Mutating an antibody Fv against a bacterial lipoyl-binding domain

Target, from a bacterial lipoyl-binding domain-containing protein: MIELVISQEEWPAEQQVDGMVAEWKAAVGDTVKLGETILEIVVVKTNMEVPAPVSGILQEICVAKGELFKPETVLARIG

Starting Fv, heavy and light variable domains: VH: EVQLQESGAELMKPGASVKISCKATGYSINSGLIEWIKQRPGHSLEWIGEIIPLIGTTYYNEKVKGKVTFTADASSNTAYMQLSSLTSEDSAVYYCARTGTRDEYWGQGTTLTVSS VL: DIELTQSPATLSVTPGDSVSLSCRASQSVSLALHWYQQKSHESPRLLIKYATTLFSGIPSRFSGSGSGTDFTLSINSVETEDFGVYFCQQVYTDHKTFGGGTKLDIK

Modelled complex:
């Protein structure tokens, strides 16, 4: 089971605001492929596409569309 | 304590417009989406759509396109749904809901009656 | 639009009975199906997320199963507080859809 996170190092350095999930591009139970965009997030009006870190089944969405999250938060589980 | 408080019951005439409010307490509306759901008496729940208050993005059921407008005001921590050109088909209870990963909260419902 | 058909429309049982409620989708929704309970004069209450995941605070006598087009909500040993209407909802598409509901009545 691989956890999808966005590390502190990947976070925009000057922002003190949380990220927000704009859209999940895959549903729980779907097969995703390594590098496939599975999530879009917003940080301070900047949209970022988030790729799947592995191929597998999207087992769990841990942060729903519209919710805020901090760096290092587990966003999904793929396995 | 988290709460979604909706505005009170409305009695309206056909052709009018109404704006239903959904005030959140105990959390910021910018932390999650707000959904709106319709329930006519004796009928199932009907998803009307949702808003992401932080960025103002809205999603509407195709069946209500042009009838419904969602807005949100962070300063009052309140989401709004406006219904226009009211008909008797709009008579229903309207719920707002905050949905999320570990949390789910529903307003108490707003009864809208449209009669001539 | 994805249609959800719930059956039976009404189910009359005695407390202590175990029951299964059906939800069938007109096309696959994968695991993107939720179950709600609505008691008389109350707002809906989420029971099950994503076909099988029990929501926080929901008694373990509730369980969900299925994927694709056929889904089941099971209640093991119905209690008096369980009577009400149960709805399924698909969240696979942006235009979410609810089923017509199954009423669980006391016999």

Numbering is sequential along each chain. The site spans target strands and loops. The heavy chain covers target Met20 and the Cys62 to Glu67 stretch, with heavy-chain Glu50 and Arg98 forming salt bridges to Lys65 and Glu67, respectively. The light chain meets target Ala27 to Asp30. All structures and effects on binding here are computed predictions, not measurements.

1. Heavy-chain Asn30→Leu: predicted binding holds steady versus the starting design, which remains the running best. Asn grazes target Gly66 and Leu68, and Leu grazes only Leu68. The position seems too peripheral for extra hydrophobicity to pay.

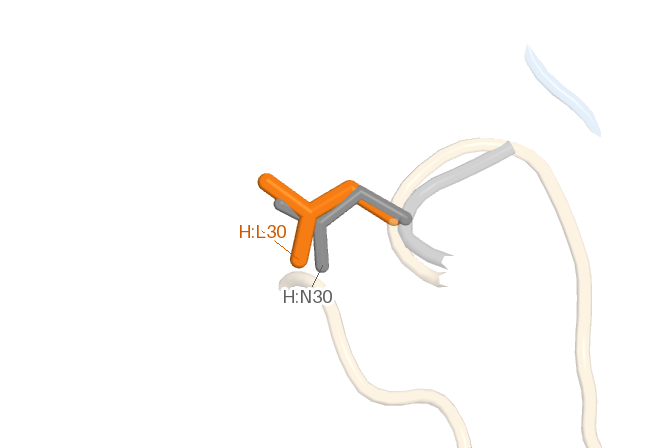
Heavy-chain Asn30→Leu, with no target residue near enough to draw; close-ups show old side chains in gray, new ones in orange and target residues in blue. The close-ups each come from a single predicted structure, whose polar contacts are dashed; a bond that most other predictions lack is treated as absent in the text.

2. Heavy-chain Gly100→Trp with light-chain Leu31→Ser and Tyr92→Phe computes as strongly negative for binding. The mutant cannot be placed reliably. Gly100 lies just beside target Ala64 and Glu67, where Trp may not fit, while Ser could forfeit Leu31's packing against target Val28 and Gly29. Neither can be singled out.

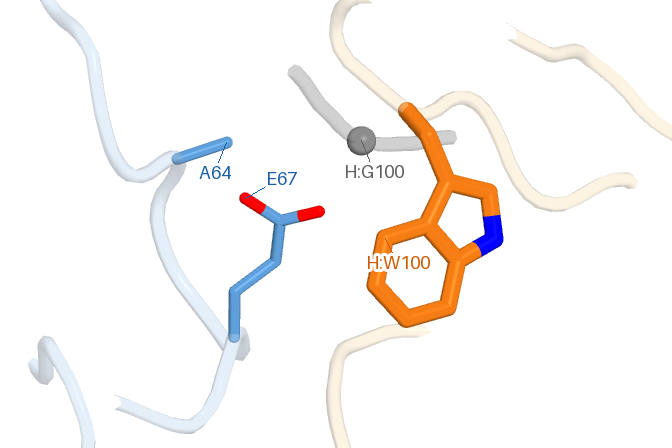
Heavy-chain Gly100→Trp, overlaid on the earlier pose, with target Ala64 and Glu67.

3. Under heavy-chain Gly32→Asp and Ile52→Phe plus light-chain Tyr50→Phe, predicted binding is far worse. No dependable complex emerges. Gly32 normally makes a backbone hydrogen bond with target Gly66, and Asp would bring negative charge near target Glu67. Phe52 might also crowd target Met20, Lys65 and Gly66, which Ile fits against.

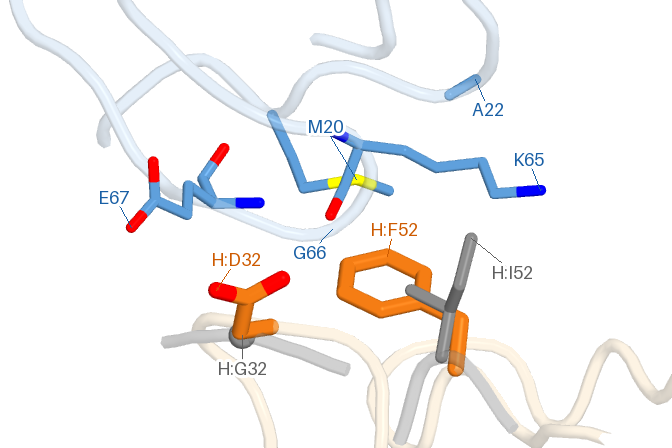
Heavy-chain Ile52→Phe and Gly32→Asp, overlaid on the earlier pose, with target Met20, Lys65, Gly66 and Glu67.

4. When introduced alone, light-chain Asp94→Lys improves predicted binding. Asp has no consistent partner, whereas the longer, positive Lys forms a salt bridge with target Glu23, the likely source of the gain. This mutant becomes the running best.

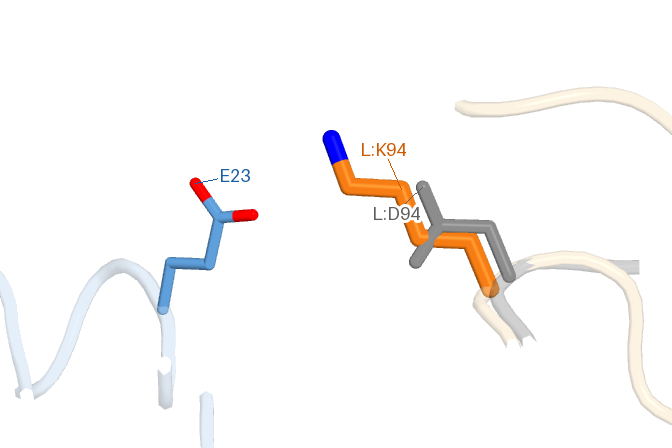
Light-chain Asp94→Lys with target Glu23.

5. The mutant with heavy-chain Glu104→Asp and light-chain Phe55→Met and Lys94→Asp shows greatly reduced predicted binding. The bridge to target Glu23 disappears, and heavy-chain Thr101 loses its hydrogen bonds to target Ala64 and Glu67. New contacts with target Leu68 and Ile61 apparently don't compensate. Positions 104 and 55 make no regular contact, so any contribution is probably indirect.

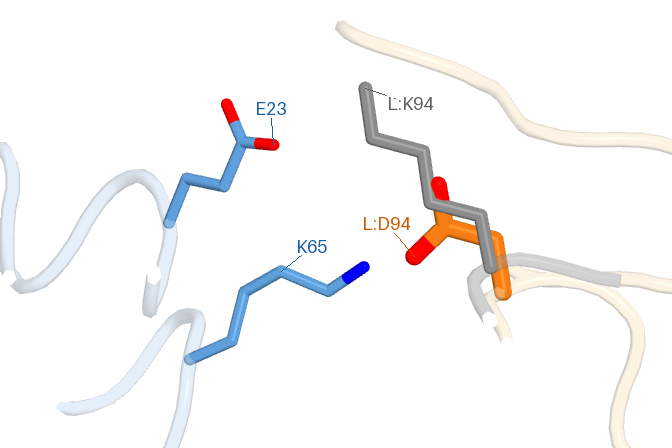
Light-chain Lys94→Asp with target Glu23 and Lys65.

6. Light-chain Lys94→Tyr: predicted binding deteriorates sharply versus the running best. Neutral Tyr cannot replace the bridge to target Glu23 and finds no other partner. Light-chain Ser30 also loses its hydrogen bond to target Asp30. This suggests position 94 needs charge rather than just reach.

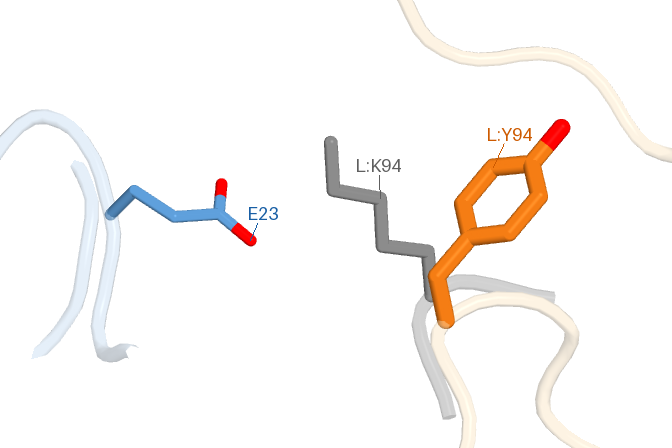
Light-chain Lys94→Tyr with target Glu23.

7. The computed outcome for heavy-chain Asn30→Lys, Gly32→Lys and Leu33→Met is negative for binding. Lys32 gains a salt bridge to target Glu67, but its backbone bond to target Gly66 goes, as does heavy-chain Arg98's bridge to Glu67. Met33 still lies against target Lys65, and Lys30 stays peripheral. The mutant seems to swap one bridge for another while paying a backbone bond.

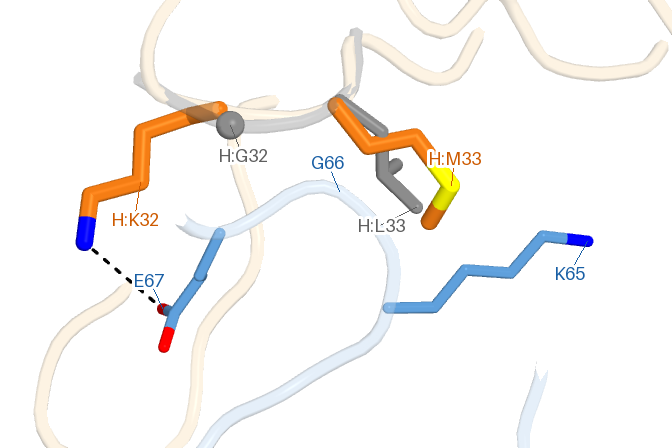
Heavy-chain Gly32→Lys and Leu33→Met with target Lys65, Gly66 and Glu67.

8. Under heavy-chain Arg102→Tyr, predicted binding is much worse. The complex no longer models convincingly. Arg102 has no lasting target contact in the running best, so the contacts don't explain this.

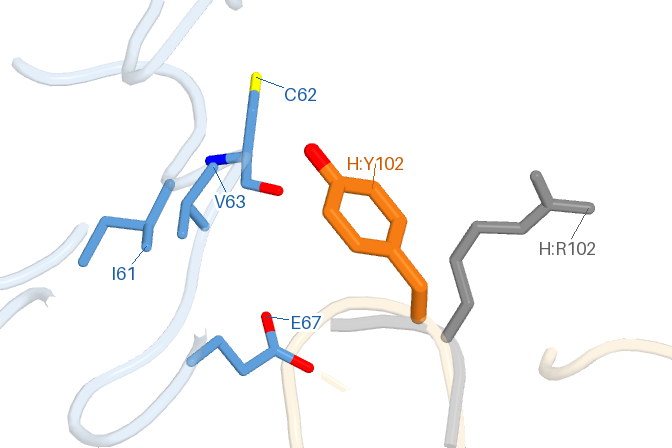
Heavy-chain Arg102→Tyr, overlaid on the earlier pose, with target Ile61, Cys62, Val63 and Glu67.

9. Introduced together, heavy-chain Leu33→Asn, Arg98→Lys and Thr101→Pro severely impair predicted binding. The binding mode becomes uncertain. Thr101 hydrogen-bonds to target Glu67 and the backbone of Cys62 and Ala64, and Pro has neither its hydroxyl nor its backbone NH. That makes it a plausible culprit, though the other mutations alter residues touching target Lys65 and Glu67.

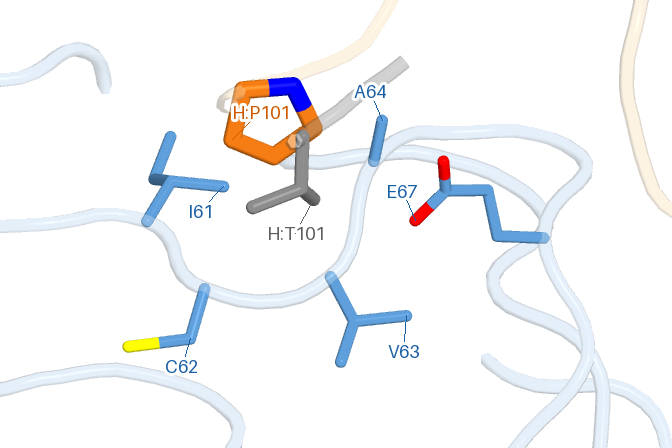
Heavy-chain Thr101→Pro with target Cys62, Ala64 and Glu67.

10. The mutant with heavy-chain Leu33→Gln and Ile55→Val and light-chain Tyr50→Leu shows a large drop in predicted binding. Its placement is unreliable. The original residues rest against target Lys65, Met20 and Val28, respectively. Each replacement is more polar or smaller, so nonpolar packing may suffer in three places.

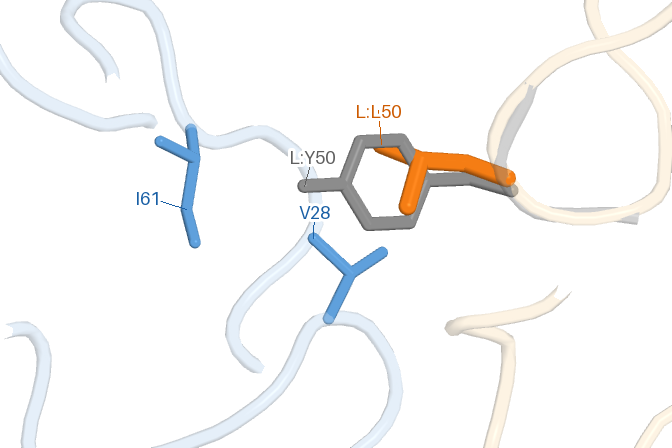
Light-chain Tyr50→Leu, overlaid on the earlier pose, with target Val28 and Ile61.

11. Light-chain Leu31→Phe: predicted binding deteriorates. Leu nestles against target Val28 and Gly29 and makes a backbone hydrogen bond with Val28, while Phe only skims them. Neighboring Ser30 loses its bonds to target Gly29 and Asp30, although light-chain Tyr92 gains one to Asp30. The rigid ring probably fits this spot poorly.

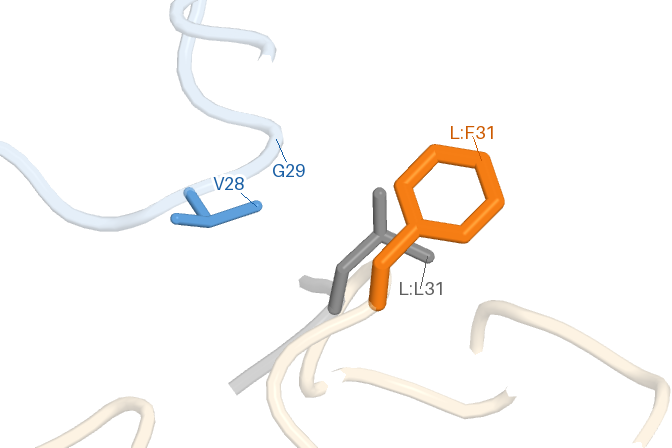
Light-chain Leu31→Phe with target Val28 and Gly29.

12. Heavy-chain Leu54→Arg with light-chain Thr93→Ser and Lys94→Asp computes as negative for binding. Arg keeps Leu's contact with target Met20 and adds Leu68, and position 93 stays off the target. Losing the bridge from Lys94 to target Glu23 is the likeliest cost.

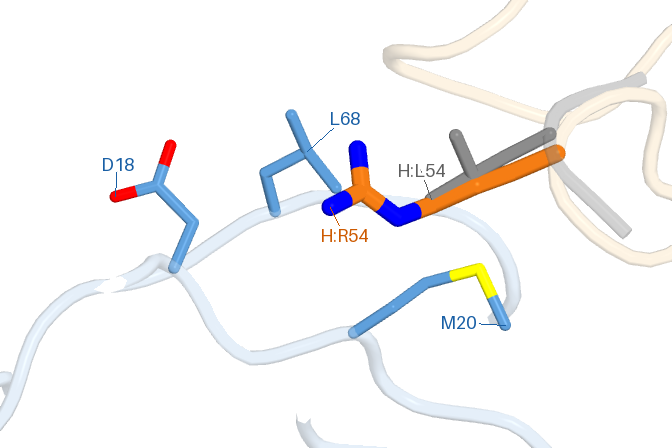
Heavy-chain Leu54→Arg with target Asp18, Met20 and Leu68.

13. Under heavy-chain Ile52→Gln, predicted binding is worse. Gln keeps contact with target Met20 and hydrogen-bonds to the Gly66 backbone, but gives up Ile's packing against Lys65. Heavy-chain Gly32 loses its own bond to Gly66, and light-chain Ser30 loses hold of target Gly29. The new polar contact apparently costs more than it brings.

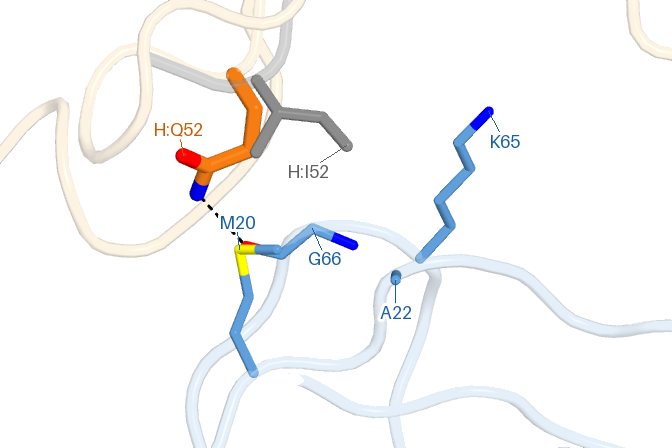
Heavy-chain Ile52→Gln with target Met20, Lys65 and Gly66.

14. Introducing heavy-chain Leu33→Gln and Ile55→Trp with light-chain Tyr50→Val greatly impairs predicted binding. No trustworthy pose results. These are the positions from mutant 10, now with a bulkier residue facing target Met20. Both mutants have Gln33 and lack the Tyr50 ring, so neither isolates position 55.

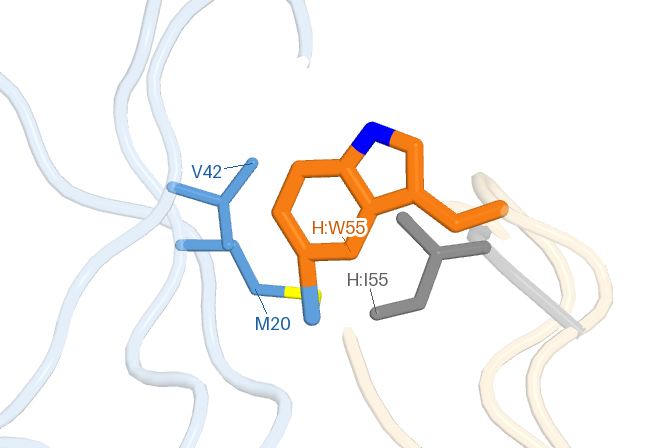
Heavy-chain Ile55→Trp with target Met20 and Val42.

15. The mutant with heavy-chain Leu54→Arg and Glu104→Asn and light-chain His95→Asn shows improved predicted binding. All three carry forward. Arg54 again spans target Met20 and Leu68, this time with light-chain Lys94 retained. Neither Asn engages the target, and heavy-chain Arg98's bridge to target Glu67 is lost. Broader packing and a more positive binder may suit this acidic target, but the credit can't be divided.

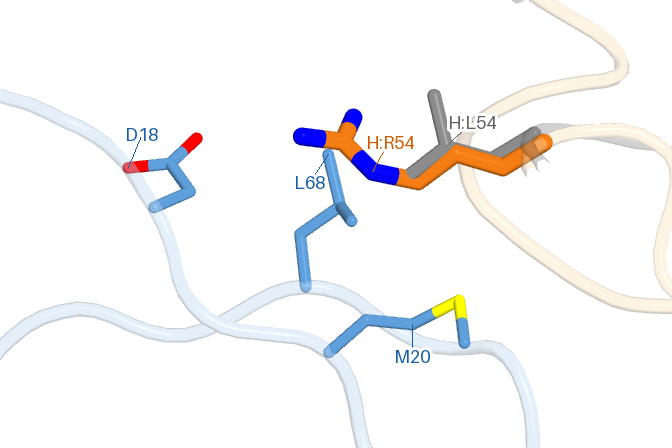
Heavy-chain Leu54→Arg with target Asp18, Met20 and Leu68.

16. Heavy-chain Thr99→Ile and Arg102→Tyr with light-chain Lys94→Asp: predicted binding falls below the running best. Position 99 stays off the target, and 102 trades a glancing contact with target Glu67 for one with Cys62. Lys94 by now only brushes target Glu23, but Asp there may still be electrostatically unfavorable.

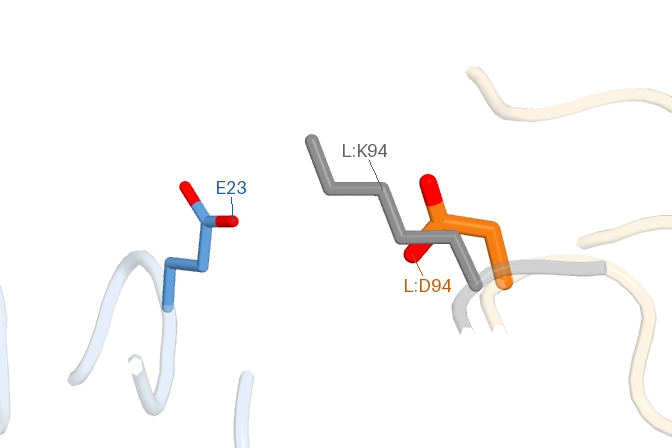
Light-chain Lys94→Asp with target Glu23.

17. The computed outcome for heavy-chain Ser28→Asp, Ile55→Leu and Arg102→Tyr is positive for binding. This becomes the running best. Ile55 touches only target Met20, while the differently branched Leu also reaches Ala22 and Val42, a plausible but unisolated source of the gain. Asp28 has no partner, Tyr102 skims target Glu67 as Arg did, and heavy-chain Thr101 stops packing against target Cys62. Given mutant 8, Tyr102's effect seems to depend on context.

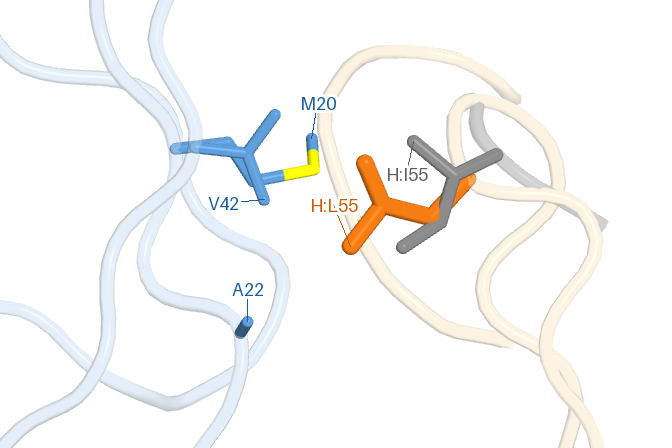
Heavy-chain Ile55→Leu with target Met20, Ala22 and Val42.

18. Under heavy-chain Gly32→Asn with light-chain Ser30→His and Lys94→Asn, predicted binding is worse. Asn32 loses the backbone bond to target Gly66, His30 loses Ser's bond to target Asp30, and Asn94 no longer reaches target Glu23. Light-chain Leu31 also comes away from target Val28 and Gly29. Any of these losses could contribute.

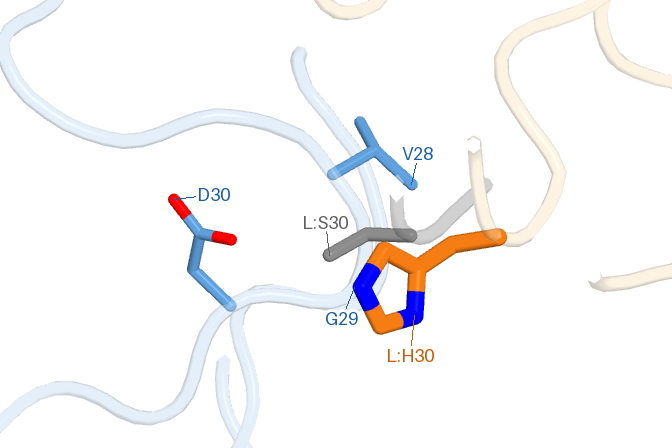
Light-chain Ser30→His with target Val28, Gly29 and Asp30.

The best design overall is mutant 17, with a confidently modelled interface and predicted binding far better than the start. It carries heavy-chain Ser28→Asp, Leu54→Arg, Ile55→Leu, Arg102→Tyr and Glu104→Asn, plus light-chain Asp94→Lys and His95→Asn.

Final Fv: VH: EVQLQESGAELMKPGASVKISCKATGYDINSGLIEWIKQRPGHSLEWIGEIIPRLGTTYYNEKVKGKVTFTADASSNTAYMQLSSLTSEDSAVYYCARTGTYDNYWGQGTTLTVSS VL: DIELTQSPATLSVTPGDSVSLSCRASQSVSLALHWYQQKSHESPRLLIKYATTLFSGIPSRFSGSGSGTDFTLSINSVETEDFGVYFCQQVYTKNKTFGGGTKLDIK

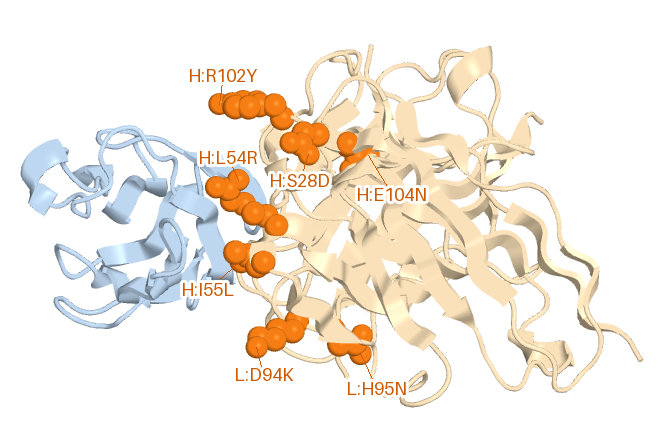
The final complex, with the target pale blue, the binder pale orange and side chains that differ from the start as orange spheres.

On the heavy chain, the predictions favor aliphatic residues around target Met20 and Lys65: Leu33, Ile52 and Leu55, with the long Arg54 extending to target Leu68. They favor keeping Gly32 for its backbone bond to target Gly66 and Thr101 for its hydrogen bonds to target Cys62, Ala64 and Glu67. Glu50 pairs with target Lys65, though no mutant tests it.

On the light chain, they favor small, polar Ser30 at target Asp30, Leu31 and Tyr50 against Val28, Tyr92 by Ala27 and Asp30, and positive Lys94 facing Glu23. Single mutations support the choices at light-chain 31 and 94 and heavy-chain 52, while most of the rest relies on combinations. The predictions argue against acidic or neutral residues at light-chain 94, a ring at light-chain 31, Gln at heavy-chain 52, and new polar contacts that displace existing backbone bonds.